Designing a minibinder against CutA

The target is the divalent-cation tolerance protein CutA from Thermomonosporaceae: MTDHVQVSTAAPTREAAVELLNSAVKARLAAGGQVTGPAVTAFWHLGEFGNGEEWAVTLKTTKDRYPELEAHLIEAHPWDNPEVSFTPLGGSAAYLDWVTRATS

The starting binder has 92 residues: SEEERPARVVLRITADGPIDAALSQILAGKREFRRALGRRPNSYVQVAKESETTAIVTISFATLADARYFLRALRGERFPFRVEVLSLRLLQ

The site centres on the target loop from His77 to Asn81, with Pro12 and Thr13 on one side and Phe43, His45 and Leu46 on the other. The binder meets it mainly with helix 1, strand 2 and the loop between them. All structures and binding effects here are computed, and would take experiments to confirm. Each mutant is made from, and compared with, the best design so far, called the parent.

1. Leu27Phe and Phe33Arg change helix 1, and Tyr44Arg changes strand 2. Leu27 rests on the target's Pro12 and Pro78, Tyr44 lies against its Phe43, His45 and Trp79, and Phe33 has no steady partner. Predicted affinity falls sharply. The mutant cannot be placed reliably on CutA, so there are no contacts to explain the loss, and the parent stays.

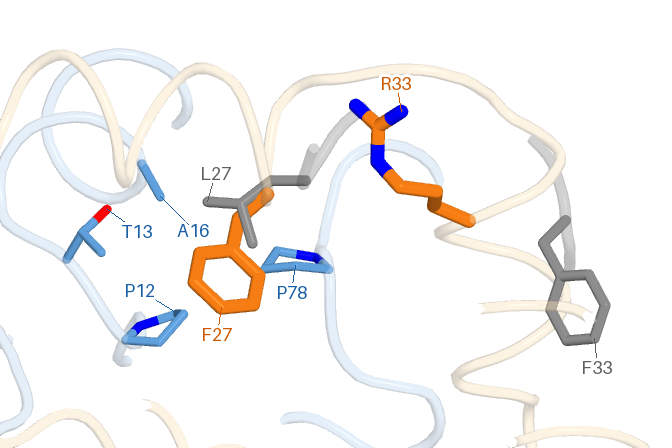
Leu27Phe and Phe33Arg with target Pro12, Thr13, Ala16 and Pro78, showing old side chains in gray, new ones in orange and target residues in blue. These views use one predicted model apiece and draw its polar contacts as dashes; the discussion ignores those that don't recur across predictions.

2. Asp20Glu and Arg35Gln in helix 1 come with Ala62Gln in a loop. Asp20 sits against the target's like-charged Glu15, Arg35 forms a salt bridge with its Glu75, and Ala62 grazes its Leu46. Predicted binding is much weaker, with no dependable binding mode. Giving up a salt bridge while keeping a repulsion may contribute.

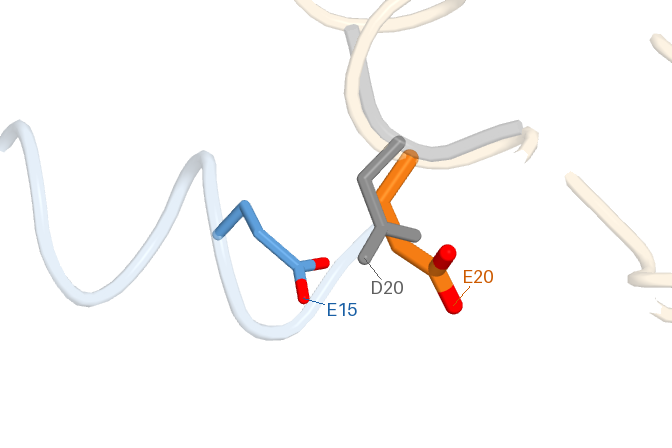
Asp20Glu beside target Glu15, overlaid on the parent's pose.

3. This mutant combines Leu23His, Arg31Tyr and Tyr44Leu. In helix 1, Leu23 brushes target Thr13, while Arg31 lies along target Ala76, His77 and Pro78 and hydrogen-bonds to the Ala76 backbone. Tyr44 covers the target's aromatic patch of Phe43, His45 and Trp79. Predicted affinity is far lower, and the complex is uncertain. Disturbing helix and strand contacts together is a plausible cause.

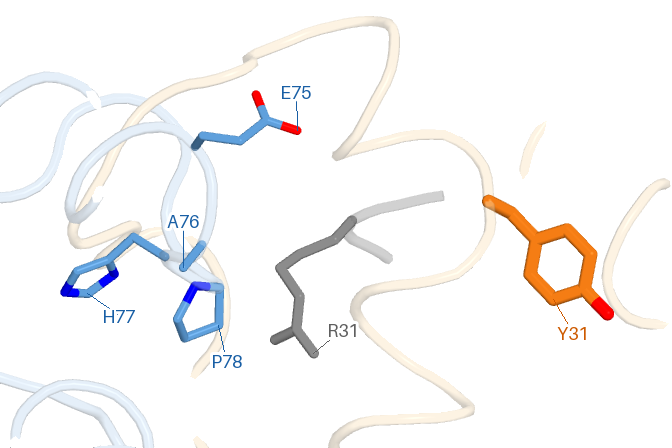
Arg31Tyr on the parent's pose, with target Glu75 through Pro78.

4. Leu23Pro, Asn42Tyr and Phe61Leu come next. Leu23 lightly touches target Thr13, the loop residue Asn42 has a backbone hydrogen bond to target Asp80, and Phe61 in strand 3 just reaches target Leu46. There is a large fall in predicted affinity, and no convincing placement. Proline lacks an amide hydrogen and could distort helix 1, though its effect is not isolated.

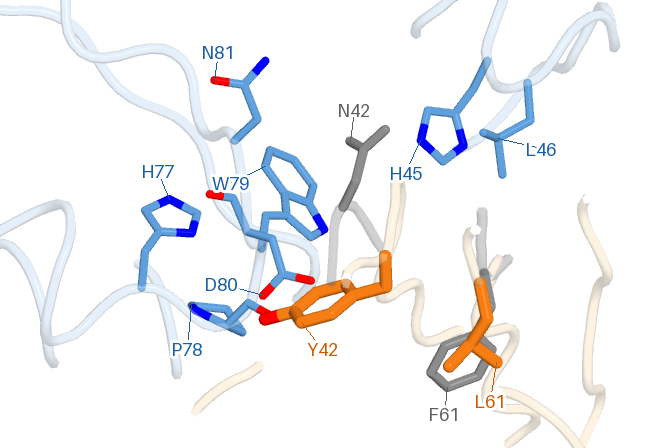
Asn42Tyr and Phe61Leu on the parent's pose, with target His45, Leu46 and His77 through Asn81.

5. Ser24Leu, Tyr44Leu and Gln92Met are spread across the binder. Ser24 in helix 1 skims target Glu19, Tyr44 occupies the aromatic patch, and the terminal Gln92 hydrogen-bonds to the backbone of target Leu46. Predicted binding is far weaker, without a trustworthy pose. Both mutants with Leu44 fare badly, which suggests that leucine suits the patch poorly, but each carries other replacements.

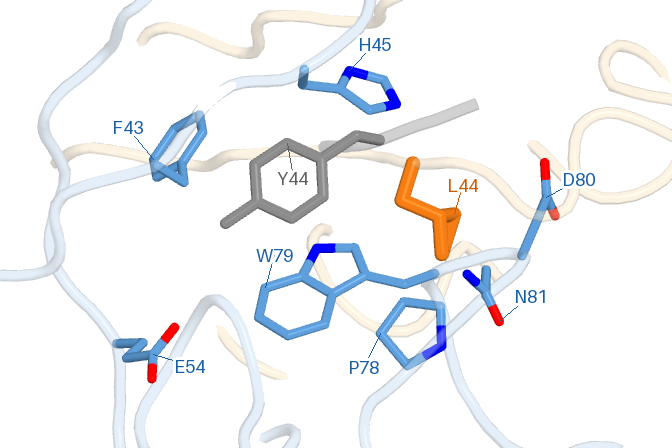
Tyr44Leu among target Phe43, His45, Glu54 and Trp79, superposed on the parent's pose.

6. Leu27Phe, Lys30Ser and Arg31Leu all lie in helix 1, at positions touching target Pro78. Lys30 hydrogen-bonds to that proline's backbone and pairs with target Asp80, while Arg31 bonds to the backbone of target Ala76. Predicted affinity falls steeply, and the binder has no well-defined position. Removing neighbouring positive charges beside an acidic surface may be the cost.

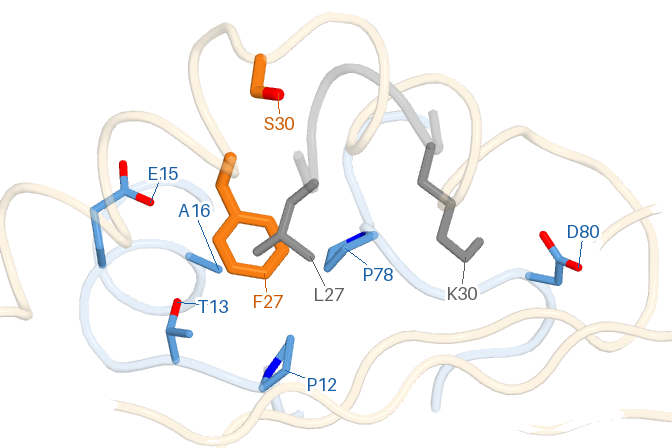
Leu27Phe and Lys30Ser with target Pro12, Thr13, Pro78 and Asp80.

7. Lys30Leu, Pro41Gly and Tyr44Arg alter the helix, loop and strand. Lys30 engages target Pro78 and Asp80, Pro41 leans on the same aspartate, and Tyr44 lies on the aromatic patch. Predicted affinity rises, and this mutant becomes the parent. Arg44 keeps the packing and adds a salt bridge to target Glu54, while Asn42 gains a backbone hydrogen bond to target His45. In exchange, Leu30 has no steady contact, Gly41 hardly reaches Asp80, and Arg34 and Arg40 lose hydrogen bonds to the target backbone. The new bridge probably helps, although mutant 1 shows that Arg44 does not guarantee a gain.

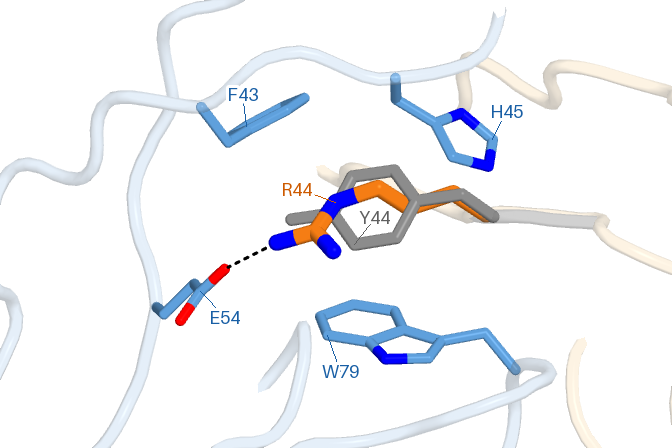
Tyr44Arg with target Phe43, His45, Glu54 and Trp79.

8. Asp20Arg and Ser24Lys add positive charge to helix 1, and Ser43Phe puts a ring in the following loop. Asp20 adjoins target Glu15, Ser24 has no regular contact, and Ser43 hydrogen-bonds to target Asp80 through both backbone and side chain. Predicted binding is much weaker, and no reliable complex emerges. Losing the serine hydroxyl may outweigh any benefit from reversing the charge at position 20.

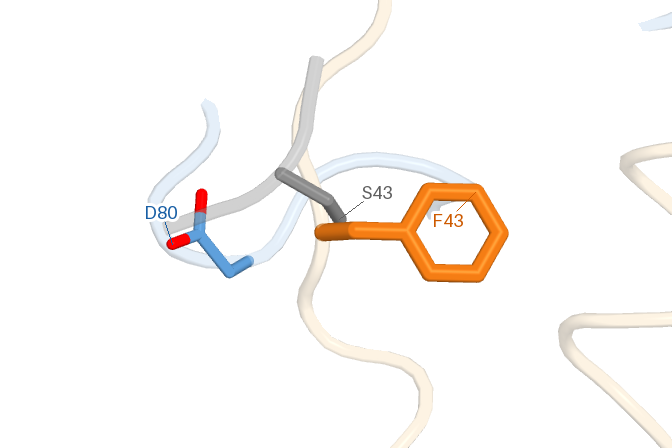
Ser43Phe beside target Asp80.

9. The replacements here are Pro6Lys, Arg35Tyr and Phe61Trp. Pro6, in a loop, rests against target Leu46, which Phe61 also brushes, and Arg35 pairs with target Glu75. The mutant has far lower predicted affinity and an unsettled pose. Tyrosine cannot keep the salt bridge, and the added charge and bulk may fit poorly around Leu46.

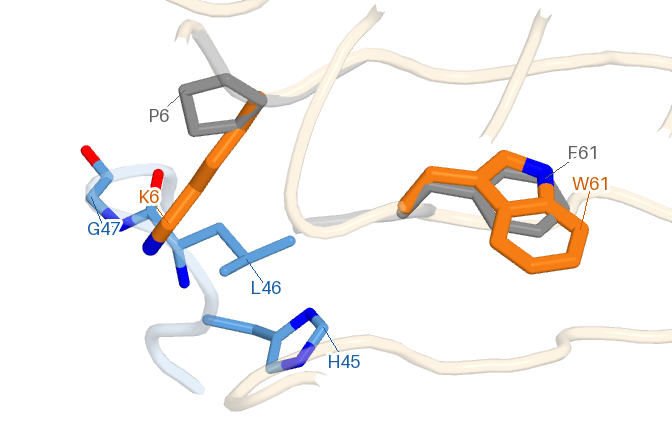
Pro6Lys and Phe61Trp on the parent's pose, near target His45, Leu46 and Gly47.

10. Arg44His is made alone, replacing the side chain that spans the aromatic patch and reaches target Glu54. Predicted binding is weaker, so arginine stays. His44 still contacts the patch, but the salt bridge is gone, and new hydrogen bonds from Arg35 to target Glu75 and from Val45 to target Trp79 do not make up for it. Histidine is shorter and mostly neutral, so reach and charge appear to matter here in addition to packing.

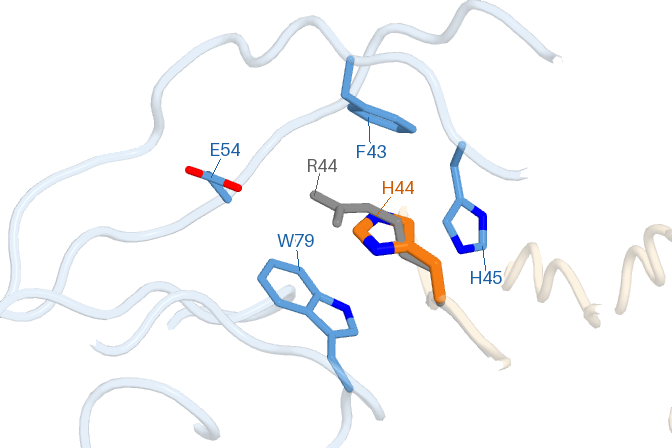
Arg44His with target Phe43, His45, Glu54 and Trp79.

11. Leu27Phe is now combined with the loop replacements Asn42Asp and Leu91Ile. Leu27 touches the target's Pro12 and Pro78, the Asn42 backbone bonds to its His45 and Asp80, and Leu91 lies against its Glu48. Predicted affinity is higher, and all three are carried forward. Phe27 keeps both prolines and extends to target Thr13 and Ala16, while Asp42 and Ile91 preserve the old contacts. Arg40 and Val45 regain hydrogen bonds to target Asp80 and Trp79, respectively, though Gln46 leaves target Phe43. Fuller packing by the ring is the likeliest explanation, but it is not tested alone, and Phe27 does not rescue mutants 1 or 6.

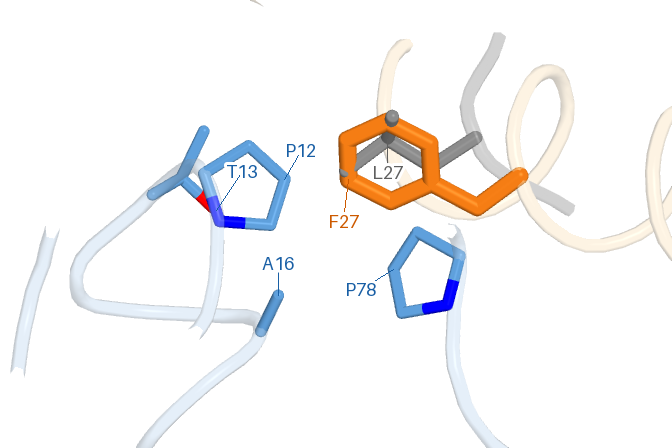
Leu27Phe with target Pro12, Thr13, Ala16 and Pro78.

12. Arg34Met, Arg44Glu and Phe61Val are tried together. From helix 1, Arg34 bonds to the backbone of target His77 and Trp79 and pairs with its Asp80. Arg44 bridges to target Glu54, and Phe61 grazes target Leu46. Predicted affinity falls a long way, leaving no credible pose. Methionine cannot supply arginine's hydrogen bonds, and Glu44 would face a like charge, so either could be responsible.

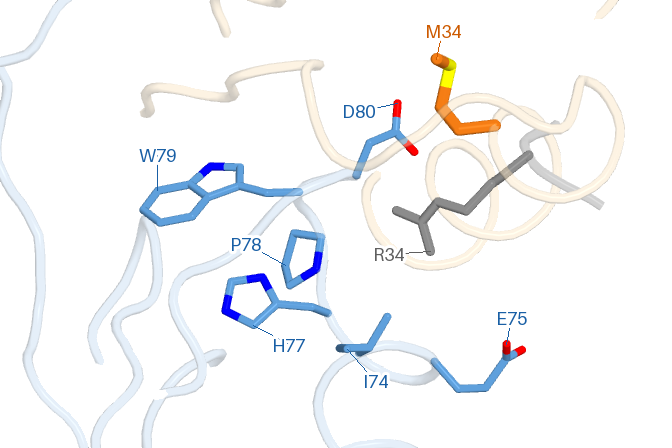
Arg34Met overlaid on the parent's pose, with target Ile74, Glu75 and His77 through Asp80.

13. Phe33Arg returns by itself, at a helix 1 position with no steady target contact. Predicted binding is much stronger, making this the new parent. Arg33 forms a salt bridge with target Asp80 as Arg40 lets go of that residue. Arg31 gains contact with target His77, Arg34 with the backbone of target Ile74, and Val45 with target Pro12. The new charge pair probably seats the helix more firmly. This design contains every replacement from mutant 1, so context matters greatly. Perhaps Lys30, a helical turn from Arg33, crowds positive charges together in that mutant, but the designs also differ at positions 41, 42 and 91.

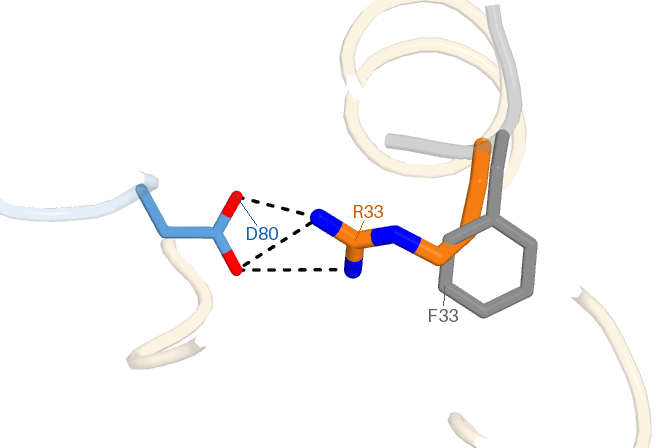
Phe33Arg beside target Asp80.

14. Asp42Asn, Ser43Phe and Arg44Tyr change consecutive residues leading into strand 2. Asp42 bonds through its backbone to target His45 and Asp80, Ser43 also holds Asp80, and Arg44 crosses the aromatic patch to target Glu54. Predicted affinity is much lower. The binder's new Phe43 presses against target Trp79 and Asp80, the serine's side-chain bond disappears, and Arg33 and Arg34 both lose their bridges to Asp80. Tyr44 keeps the packing but loses Glu54. A new hydrogen bond from Ser24 to target Glu19 seems small compensation for the broken charge pairs.

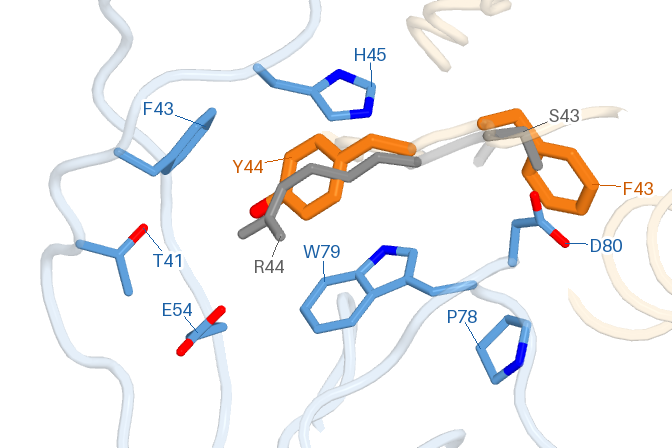
Arg44Tyr and Ser43Phe with target Phe43, His45, Glu54, Trp79 and Asp80.

15. Asp42Thr, Ser43Phe and Thr63Ser are all loop replacements. Asp42 and Ser43 hydrogen-bond to target Asp80, whereas Thr63 has no consistent contact. Predicted binding is far weaker, even with Arg44 retained. Thr42 loses its backbone bonds, and the new phenylalanine again lies on target Trp79 and Asp80 while the Arg33 and Arg34 bridges vanish. The repetition suggests that a ring at position 43 shuts the arginines out, although Ser43Phe is never tested alone.

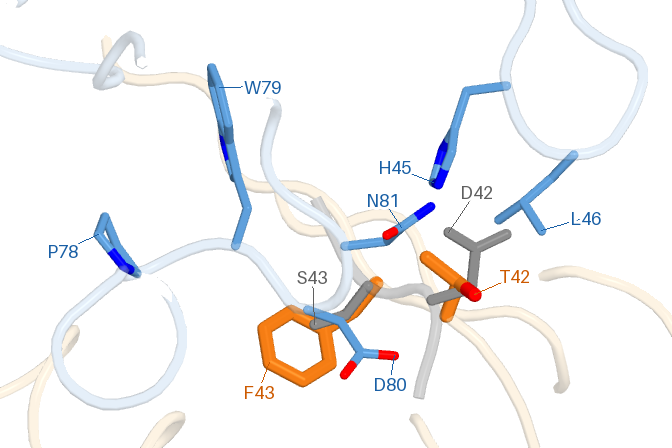
Ser43Phe and Asp42Thr with target His45, Leu46, Trp79 and Asp80.

16. Arg34Val and Arg35Tyr in helix 1 accompany Val45Met in strand 2. Arg34 bonds to the target backbone at Ile74, Glu75, His77 and Trp79 and pairs with its Asp80, while Arg35 pairs with its Glu75. Val45 nestles among target Pro12, Pro78 and Trp79. Predicted affinity falls heavily, and the placement becomes unreliable. The loss of the arginines' polar network is a likely cause, and methionine may also be too long for its niche.

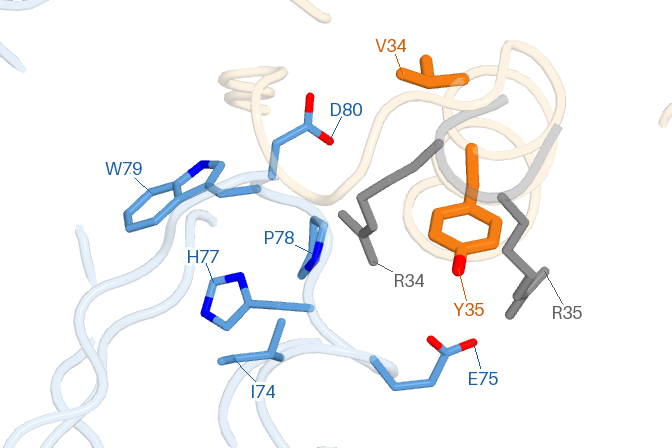
Arg34Val and Arg35Tyr on the parent's pose, with target Ile74, Glu75 and His77 through Asp80.

17. Asp20Ala, Lys49Arg and Gln92Asn are combined. Asp20 sits against target Glu15, Lys49 in strand 2 forms a salt bridge with that glutamate, and Gln92 now has no steady partner. Predicted affinity is essentially unchanged, and the parent is kept. Ala20 touches Glu15 without the repulsion, Arg49 preserves the bridge, and Asn92 grazes target Glu48. The like-charge pair apparently costs little, unless the other replacements mask a gain.

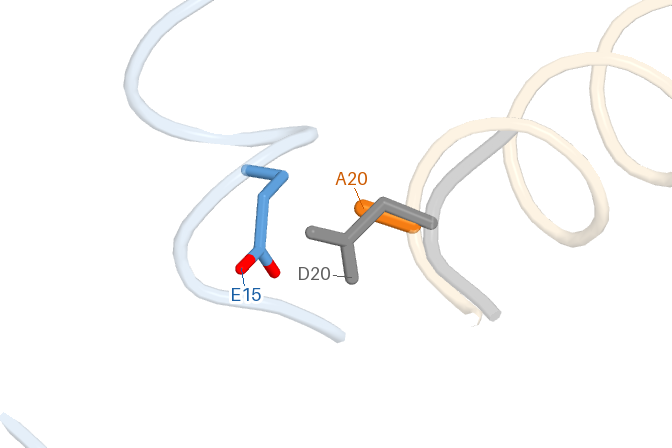
Asp20Ala beside target Glu15.

The best design overall is mutant 13, with far stronger predicted binding than the start and a confidently modelled interface. It carries Leu27Phe, Lys30Leu, Phe33Arg, Pro41Gly, Asn42Asp, Tyr44Arg and Leu91Ile.

Its sequence is: SEEERPARVVLRITADGPIDAALSQIFAGLRERRRALGRRGDSRVQVAKESETTAIVTISFATLADARYFLRALRGERFPFRVEVLSLRLIQ

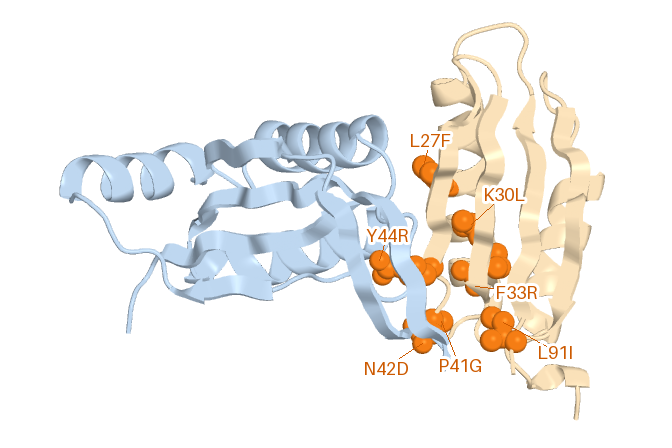
The final complex, with the target in pale blue, the binder in pale orange and side chains that differ from the start as orange spheres.

The predictions favor a binder that meets CutA's acidic side chains and exposed loop backbone with well-placed arginines. Arg33 and Arg34 converge on target Asp80, Arg34 also bonds along the preceding backbone, and Arg31 and Arg35 engage target Ala76 and Glu75. Position 44 does best with a long, positive side chain that can cover the aromatic patch and reach target Glu54. Single replacements support arginine at 33 and 44, while the other preferences are inferred from contacts and combined changes.

Around these charges, the models favor a small hydrogen-bonding serine at 43, backbone bonds from position 42, a broad hydrophobic ring at 27 over target Pro12 and Pro78, and a compact valine at 45. They argue against bulk at 43, a short or acidic residue at 44, and removing the arginines at 31, 34 and 35. Added positive charge is not enough by itself: it is predicted to help where it reaches a target carboxylate and the neighbouring binder residues accommodate it.